# Side-chain swaps in a minibinder against lumazine synthase

A histidine stands out on one helix of the target, 6,7-dimethyl-8-ribityllumazine synthase from Alphaproteobacteria. Its ring offers both a packing surface and a hydrogen-bonding partner to the 75-residue starting minibinder. All structures and binding effects here are model predictions, and experiments might disagree.

Target: MEKKILIINANYYQDISDRLVAGATNYLKENGIDYKVINVPGALEISSAINSIISNNTLNDNDIGFIAIGCVVRGETSHYDIVANESAAGLTQLSISKNIIVTNSILTVENKQQALDRSLDDTTNKGYHAAYACNLLLDIKNGKF

Starting binder: GRPDLNKLTPPERMAVEKAFAKALVKNGDEKGLNLFALVVAQDPFPDEEATKKVIGEDNAKYLSEAFEAFLKSQQ

Folding the sequences together gives this model.
């Protein structure tokens, strides 16, 4: 019956992803929630990592939630649209097919400054918000209002 | 149209998100809850059409109702 939250961190833009992870872990520590950080190279790898975890685990899945963390910046590669759309689609498919809570803090931004503004060291941090939401939605899903 | 969640302070937005999530579970809509989780922390929060594409037309309407109820409670 212990709640656990798995942070799946795409660390391609490590300075941004470290800030988002810190925001998420700050929330989780403040609330005494067990967590683990699992790093993947990029946003496209997040959904497959979650799928592998679910497929290979017999843990108390009803108490497990996921936070997707990453950053995709427009204009640095021709891959922006592919990465943003395919990572989102993968998470949508998993959340429905596996009946899991995944909160999404993969930033899809026009430039790095927008990502910095969303990863400040305070409660506006989108990693912090995603951790709050993951905890809340797990409680609500399990009947704990 | 839907009130703009992007105009709320973080506590206000979290209050609206909590009320909506409770309504989904009260209605037995576990799929809707899982889909809402994907958008709940997005910044900017998706516009009305993008929200409908993720959580469906009925749930987008219920989100708007939760938002309107929150605003009314501030009067």

That histidine is His129. The binder's first helix lies along the target's His129, Tyr132, Leu136 and Ile140, while its second meets Thr92, Ile96, Asn99 and the strand around Val102. Below, residues numbered 88 or higher are the target's, and lower numbers are the binder's. Each variant is made from, and compared with, the best design so far: the incumbent.

## Leu38Ala and Gln42Leu

Leu38, in the second helix, packs against the target's Leu91, Thr92 and Val102; Gln42, in the following loop, grazes Asn104. The variant is predicted to bind worse and is dropped. Leu42 rests on Asn104, but Ala38 holds no steady contact and the pose shifts. A methyl group probably cannot cover the patch that leucine does.

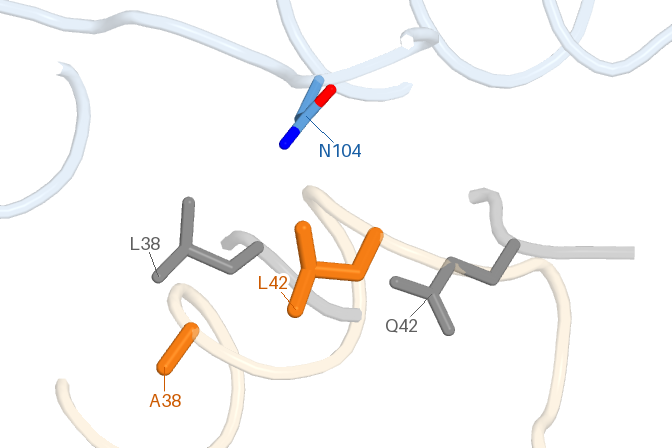
Leu38Ala and Gln42Leu near target Asn104, with the old binder laid onto the new pose; old side chains are gray, new ones orange and target residues blue. In every panel, a dashed line is a polar contact in that particular model; the discussion ignores those that don't recur across predictions.

## Arg13Met and Ala37Val

First-helix Arg13 lies on the target's His129, close to the like charge of Lys126, and second-helix Ala37 sits against Ile101. The calculation strongly disfavors the pair. Met13 leaves the target, while Val37 touches Ile101, Val102, Thr103 and Leu137. Leu33 loses Ile101 and Val40 loses Ala133, so the branched valine may be crowding its neighbors away.

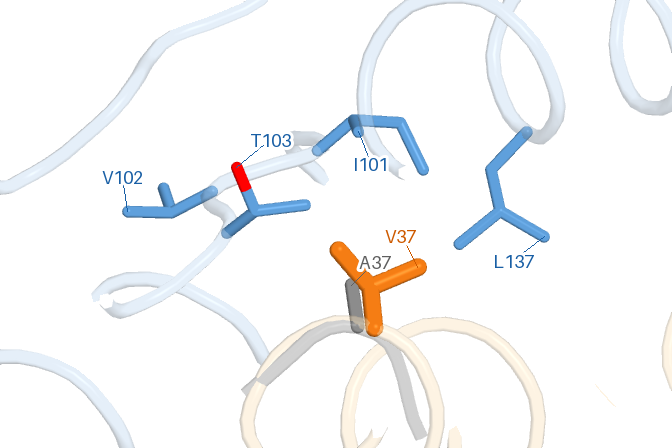
Ala37Val with target Ile101, Val102, Thr103 and Leu137.

## Leu8Phe, Ala15Lys and Asn59Lys

Leu8 in a loop, Ala15 in the first helix and Asn59 in the fourth all lack steady target contacts. This variant comes out ahead in the prediction and becomes the incumbent. Only Lys59 reaches the target, packing on Thr92. Elsewhere, Phe36 meets Leu137, Leu38 forms a backbone-to-backbone hydrogen bond with Val102, and Arg13 no longer sits near Lys126. Better seating of the second helix may explain the gain, though no single swap can claim it.

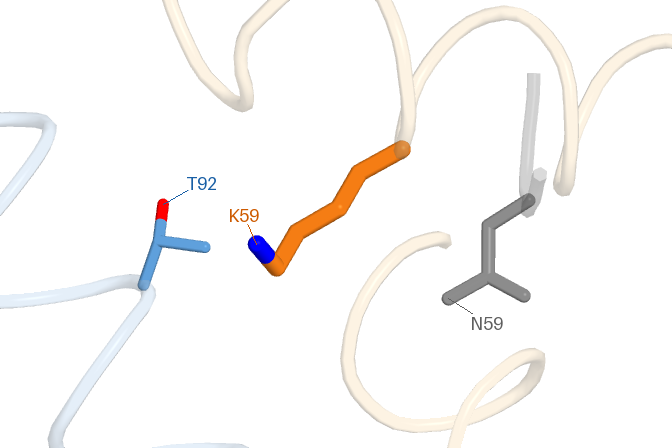
Asn59Lys beside target Thr92, with the old binder laid onto the new pose.

## Leu38Ala and Val54Ile

Leu38 now combines its packing with the Val102 hydrogen bond, and third-helix Val54 makes a backbone hydrogen bond to the target's Thr92. Predicted binding is essentially unchanged, so the incumbent stays. Neither new residue has a steady contact, and the binder adopts a different pose. The tie may reflect that other arrangement, so it says little about Leu38's value in the original one.

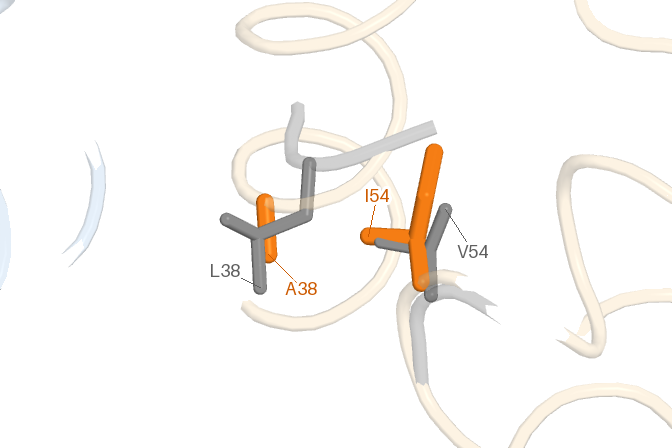
Leu38Ala and Val54Ile, with the old binder laid onto the new pose and no target residue near enough to draw.

## Asn34Val and Ala41Thr

Second-helix Asn34 hydrogen-bonds to the target's Asn99 and the backbone of Ser95. Loop residue Ala41 packs on His129 and Ala130, with a backbone hydrogen bond to Lys126. The calculation finds little difference, and neither swap is kept. Val34 trades hydrogen bonds for packing on Ser95, Ile96 and Asn99. Thr41 keeps alanine's contacts and bonds to the Asn104 backbone, which Gln42 releases. These exchanges may roughly cancel.

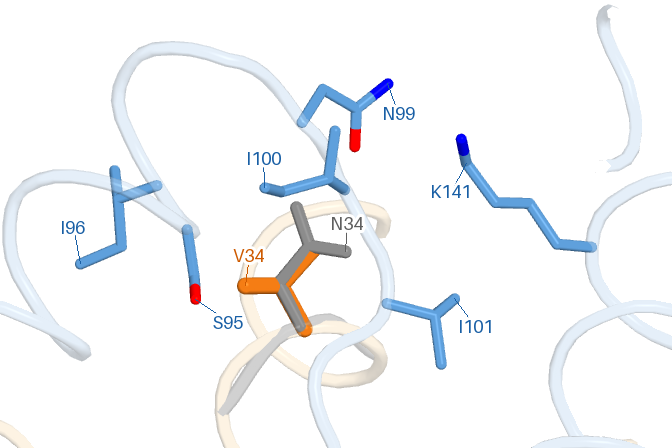
Asn34Val among target Ser95, Ile96, Asn99, Ile100, Ile101 and Lys141.

## Lys22Leu and Leu35Phe

First-helix Lys22 lies across the target's Ile140 and Phe145, and second-helix Leu35 touches Ile96. Together the swaps are predicted to weaken binding sharply. No reliable pose emerges, so contacts cannot explain the loss or assign it to either swap.

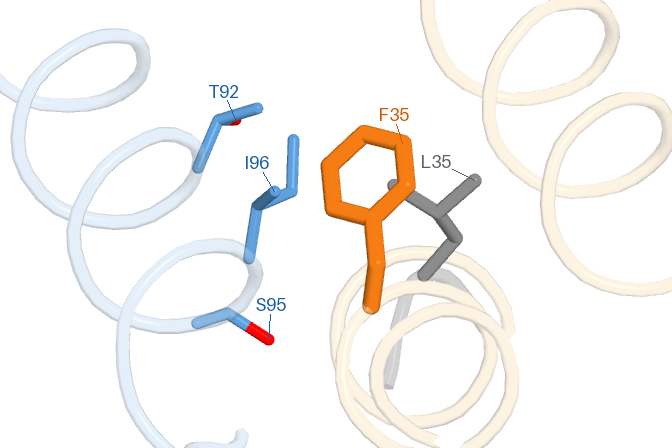
Leu35Phe near target Thr92, Ser95 and Ile96.

## Ala37Gly and Leu38Ala

These neighbors cover the target's Ile101 and its Leu91, Thr92 and Val102 patch, respectively. The variant falls behind in the prediction. In a different pose, Gly37 only brushes Leu137 and Ala38 has no lasting partner. Trimming both removes nonpolar surface, and glycine may also loosen the helix.

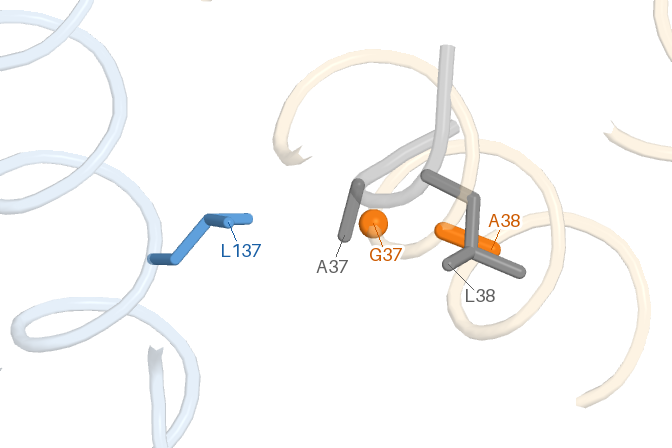
Ala37Gly and Leu38Ala near target Leu137, with the old binder laid onto the new pose.

## Leu33Phe, Gln42Met and Ile55Lys

Second-helix Leu33 packs on the target's Ile101 and Lys141, Gln42 hydrogen-bonds to the Asn104 backbone, and third-helix Ile55 rests on Thr92. Much worse binding is predicted. Phe33 adds Leu137 and Ile140, but Ala37 loses Ile101. Met42 cannot replace the amide's hydrogen bond, and Lys55 leaves Thr92, as does Val54. The ring's wider reach apparently fails to offset these losses.

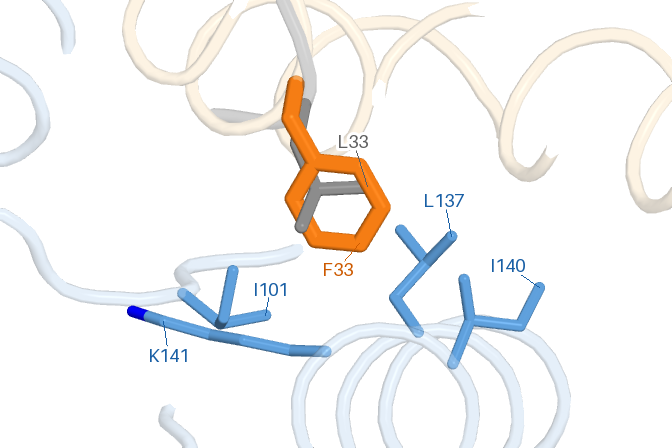
Leu33Phe with target Ile101, Leu137, Ile140 and Lys141.

## Lys18Ala, Leu33Ala and Lys59Tyr

First-helix Lys18 lies on the target's Leu136, Leu33 on Ile101 and Lys141, and Lys59 on Thr92. This combination comes out far behind in the prediction. Ala18 still reaches Leu136, but Ala33 merely skims Leu137 and Tyr59 has no steady contact. Asn34, Phe36 and Ala37 also lose packing, suggesting that Leu33 helps seat the second helix.

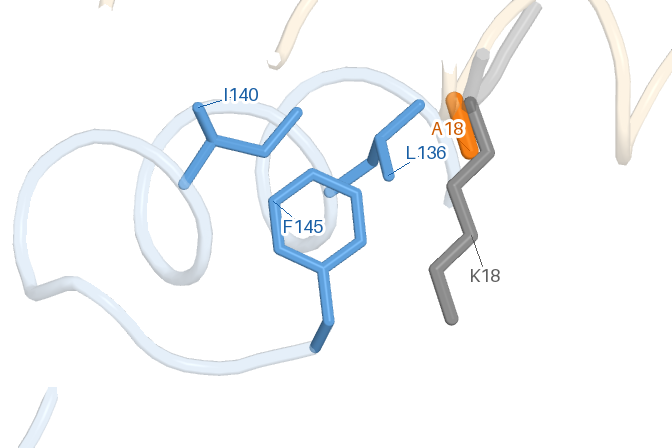
Lys18Ala near target Leu136, Ile140 and Phe145.

## Ala41Trp and Ile55Asn

Ala41 nestles against the target's His129 and Ala130 while bonding to Lys126; Ile55 packs on Thr92. The swaps are heavily disfavored by the calculation. Asn55 hydrogen-bonds to Thr92, and Trp41 spreads over His129, Tyr132 and Ala133. The binder's hydrogen bonds to Lys126, Val102 and Asn104 disappear, plausibly because the bulky indole displaces the loop.

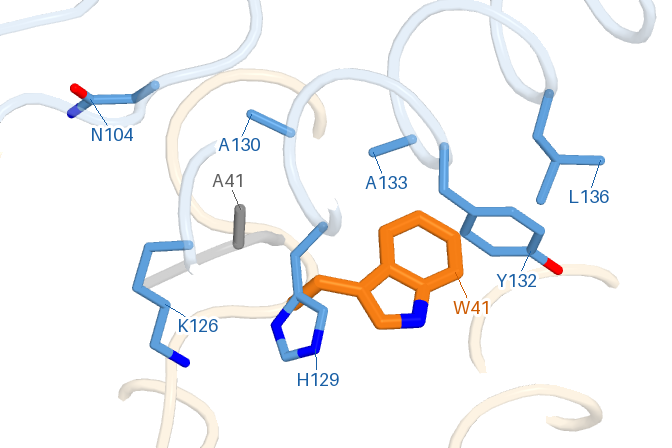
Ala41Trp among target Asn104, Lys126, His129, Ala130, Tyr132, Ala133 and Leu136.

## Arg13Tyr and Leu33Trp

Arg13 only grazes the target's His129 in the incumbent, while Leu33 contacts Ile101 and Lys141. The pair is predicted to weaken binding greatly. Tyr13 finds no partner, and Trp33 moves to Leu137 and Ile140. As the pose shifts, Lys22 and Val25 lose Ile140, and Glu30 loses its hydrogen bond to Asn99. Tryptophan seems too large here.

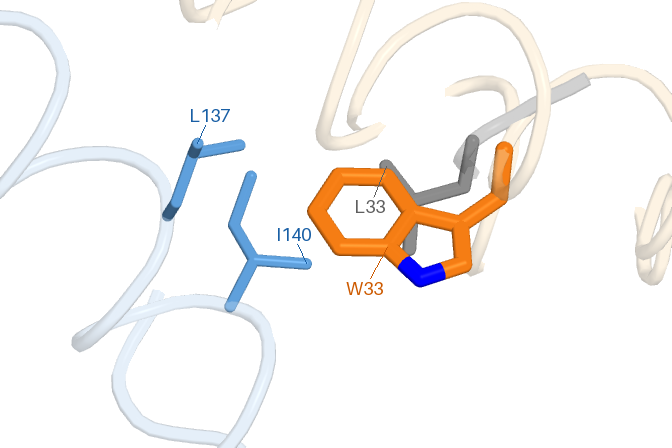
Leu33Trp beside target Leu137 and Ile140, with the old binder laid onto the new pose.

## Asn34Val and Lys59Asn

Asn34 bonds to the target's Ser95 and Asn99, and Lys59 packs on Thr92. The prediction is about level, leaving the incumbent in place. Val34 again packs on Ser95, Ile96 and Asn99, while Asn59 lightly touches Thr92 and Ile96. The binder's Asp43 gains a salt bridge to Lys126. Position 34 appears to accept nonpolar packing, and Lys59 looks dispensable in this combination.

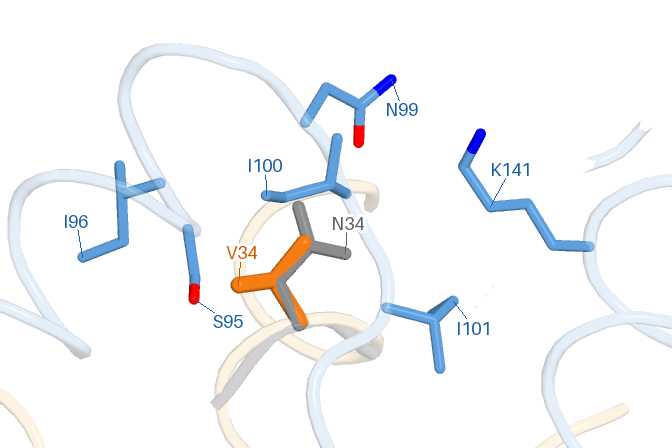
Asn34Val among target Ser95, Ile96, Asn99, Ile100, Ile101 and Lys141.

## Leu35Val, Leu38His and Gln42Tyr

Leu35 touches the target's Ile96, Leu38 covers Leu91, Thr92 and Val102, and Gln42 bonds to Asn104. The variant is predicted to bind far worse. The binder docks differently, with Val35 and His38 lacking steady contacts and Tyr42 just brushing Ala88 and Asn104. Shorter valine and polar histidine probably suit this largely nonpolar surface poorly.

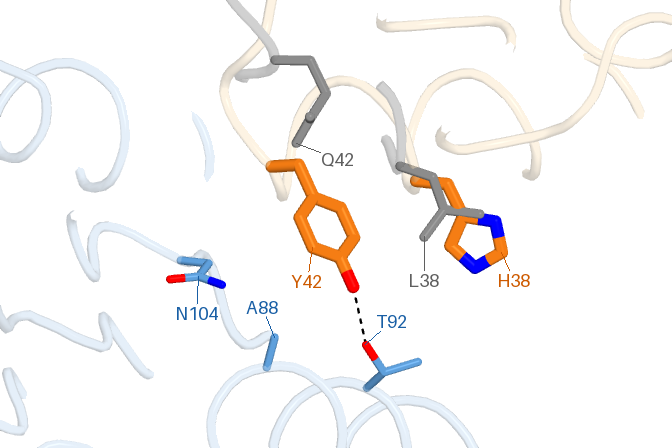
Leu38His and Gln42Tyr near target Ala88, Thr92 and Asn104, with the old binder laid onto the new pose.

## Glu30Ser, Phe36Tyr and Gln42His

In the second helix, Glu30 hydrogen-bonds to the target's Asn99 and Phe36 packs on Leu137; Gln42 bonds to Asn104. The calculation disfavors this set. The pose changes, Ser30 loses contact, and Tyr36 and His42 touch the target only faintly. Serine is likely too short for Asn99, and tyrosine's hydroxyl may be unwelcome beside leucine.

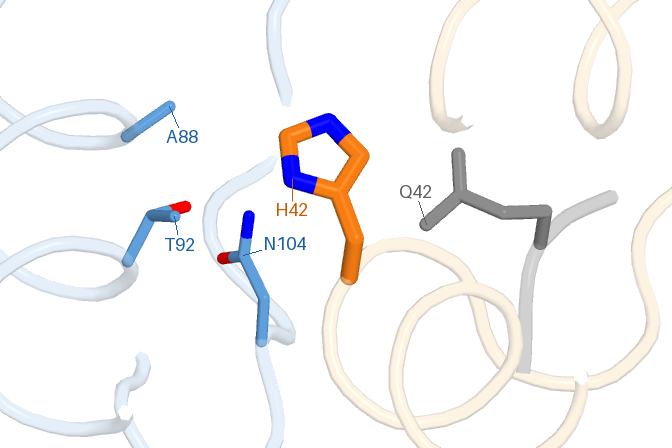
Gln42His near target Ala88, Thr92 and Asn104, with the old binder laid onto the new pose.

## Ala21Leu, Glu30Ala and Val54Ala

First-helix Ala21 sits against the target's Ile140, Glu30 bonds to Asn99, and Val54's backbone bonds to Thr92. Predicted binding weakens markedly. Leu21 spans Leu136, Ile140 and Phe145, but in a different pose where neither new alanine holds the target. Added bulk at 21 may push the helix outward, though the lost hydrogen bonds could matter as much.

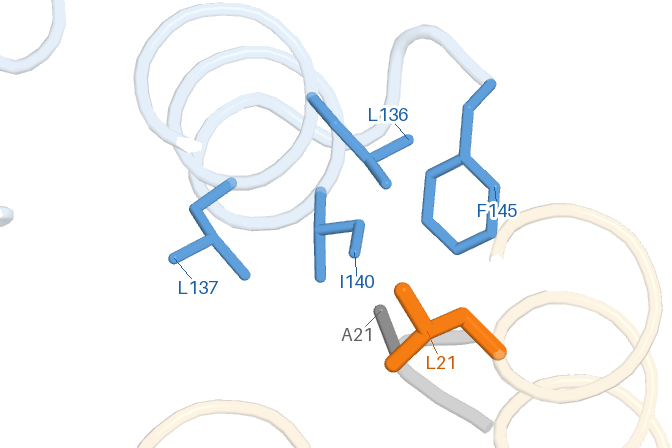
Ala21Leu with target Leu136, Leu137, Ile140 and Phe145.

## Ala41Thr and Pro46Leu

Ala41 contacts the target's Lys126, His129 and Ala130, while Pro46, also in a loop, has no steady contact. The pair is predicted to strengthen binding, and both swaps enter the incumbent. Thr41 preserves alanine's contacts and again takes over the Asn104 backbone hydrogen bond from Gln42. Val40 regains Ala133, while Leu46 stays clear of the target. Threonine's small size and hydroxyl seem suitable, but it only tied when paired with Asn34Val, so Leu46 may contribute by reshaping the loop.

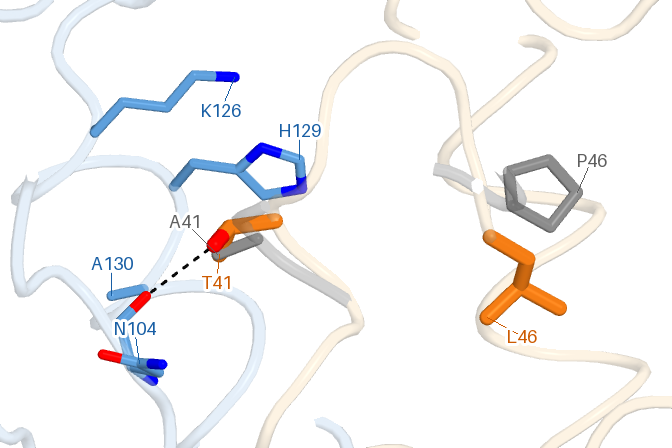
Ala41Thr and Pro46Leu, with target Asn104, Lys126, His129 and Ala130.

## Lys31Arg, Leu33Thr and Leu35Tyr

Second-helix Lys31 and Leu35 both pack on the target's Ile96, and Leu33 on Ile101 and Lys141. The variant comes out behind in the prediction and is dropped. Tyr35 retains Ile96, but Arg31 lets go and Thr33 only skims Ile101 and Leu137. Ala21, Glu30 and Asn34 lose packing too, perhaps because threonine underfills leucine's place.

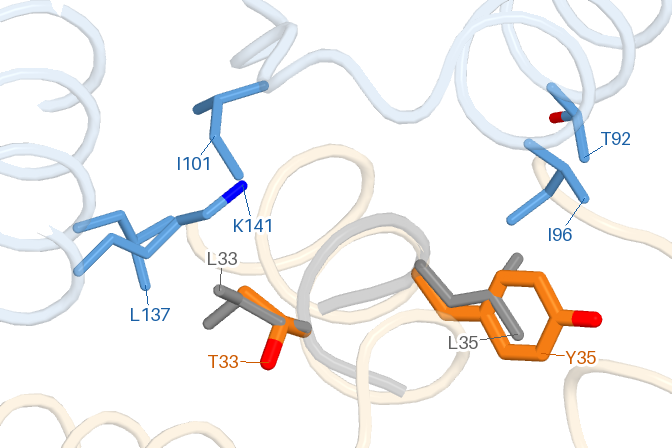
Leu33Thr and Leu35Tyr near target Thr92, Ile96, Ile101, Leu137 and Lys141.

## What the predictions favor

The best design carries Leu8Phe, Ala15Lys, Ala41Thr, Pro46Leu and Asn59Lys. It is predicted to bind far better than the start, with a confidently modelled interface.

Final binder: GRPDLNKFTPPERMKVEKAFAKALVKNGDEKGLNLFALVVTQDPFLDEEATKKVIGEDKAKYLSEAFEAFLKSQQ

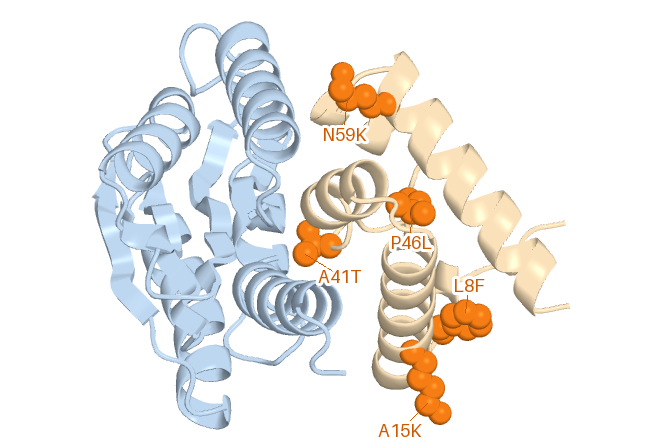
The final complex, with the target pale blue, the binder pale orange and side chains that differ from the start as orange spheres.

The predictions favor a second helix with medium-sized nonpolar side chains: Leu33 on the target's Ile101 and Lys141, Leu35 on Ile96, and Leu38 on Leu91, Thr92 and Val102. Phe36 covers Leu137. Every variant changing position 33 falls behind, whether the replacement is larger or smaller. The first helix adds packing on Tyr132, Leu136, Ile140 and Phe145, plus Glu17's hydrogen bond to His129, while Ile55 and Val54 hold Thr92.

Small residues are favored at 21, 37 and 41: alanine at the first two, and threonine at 41, alongside Leu46, to bond with the Asn104 backbone. Glu30 supplies the reach to hydrogen-bond with Asn99, while position 34 tolerates asparagine or valine.

Because the swaps come in groups, these preferences remain inferences. The calculations argue against large rings at 33 or 41, glycine or valine at 37, shortening Glu30, and gaining local contacts at the cost of unseating the second helix and its loop.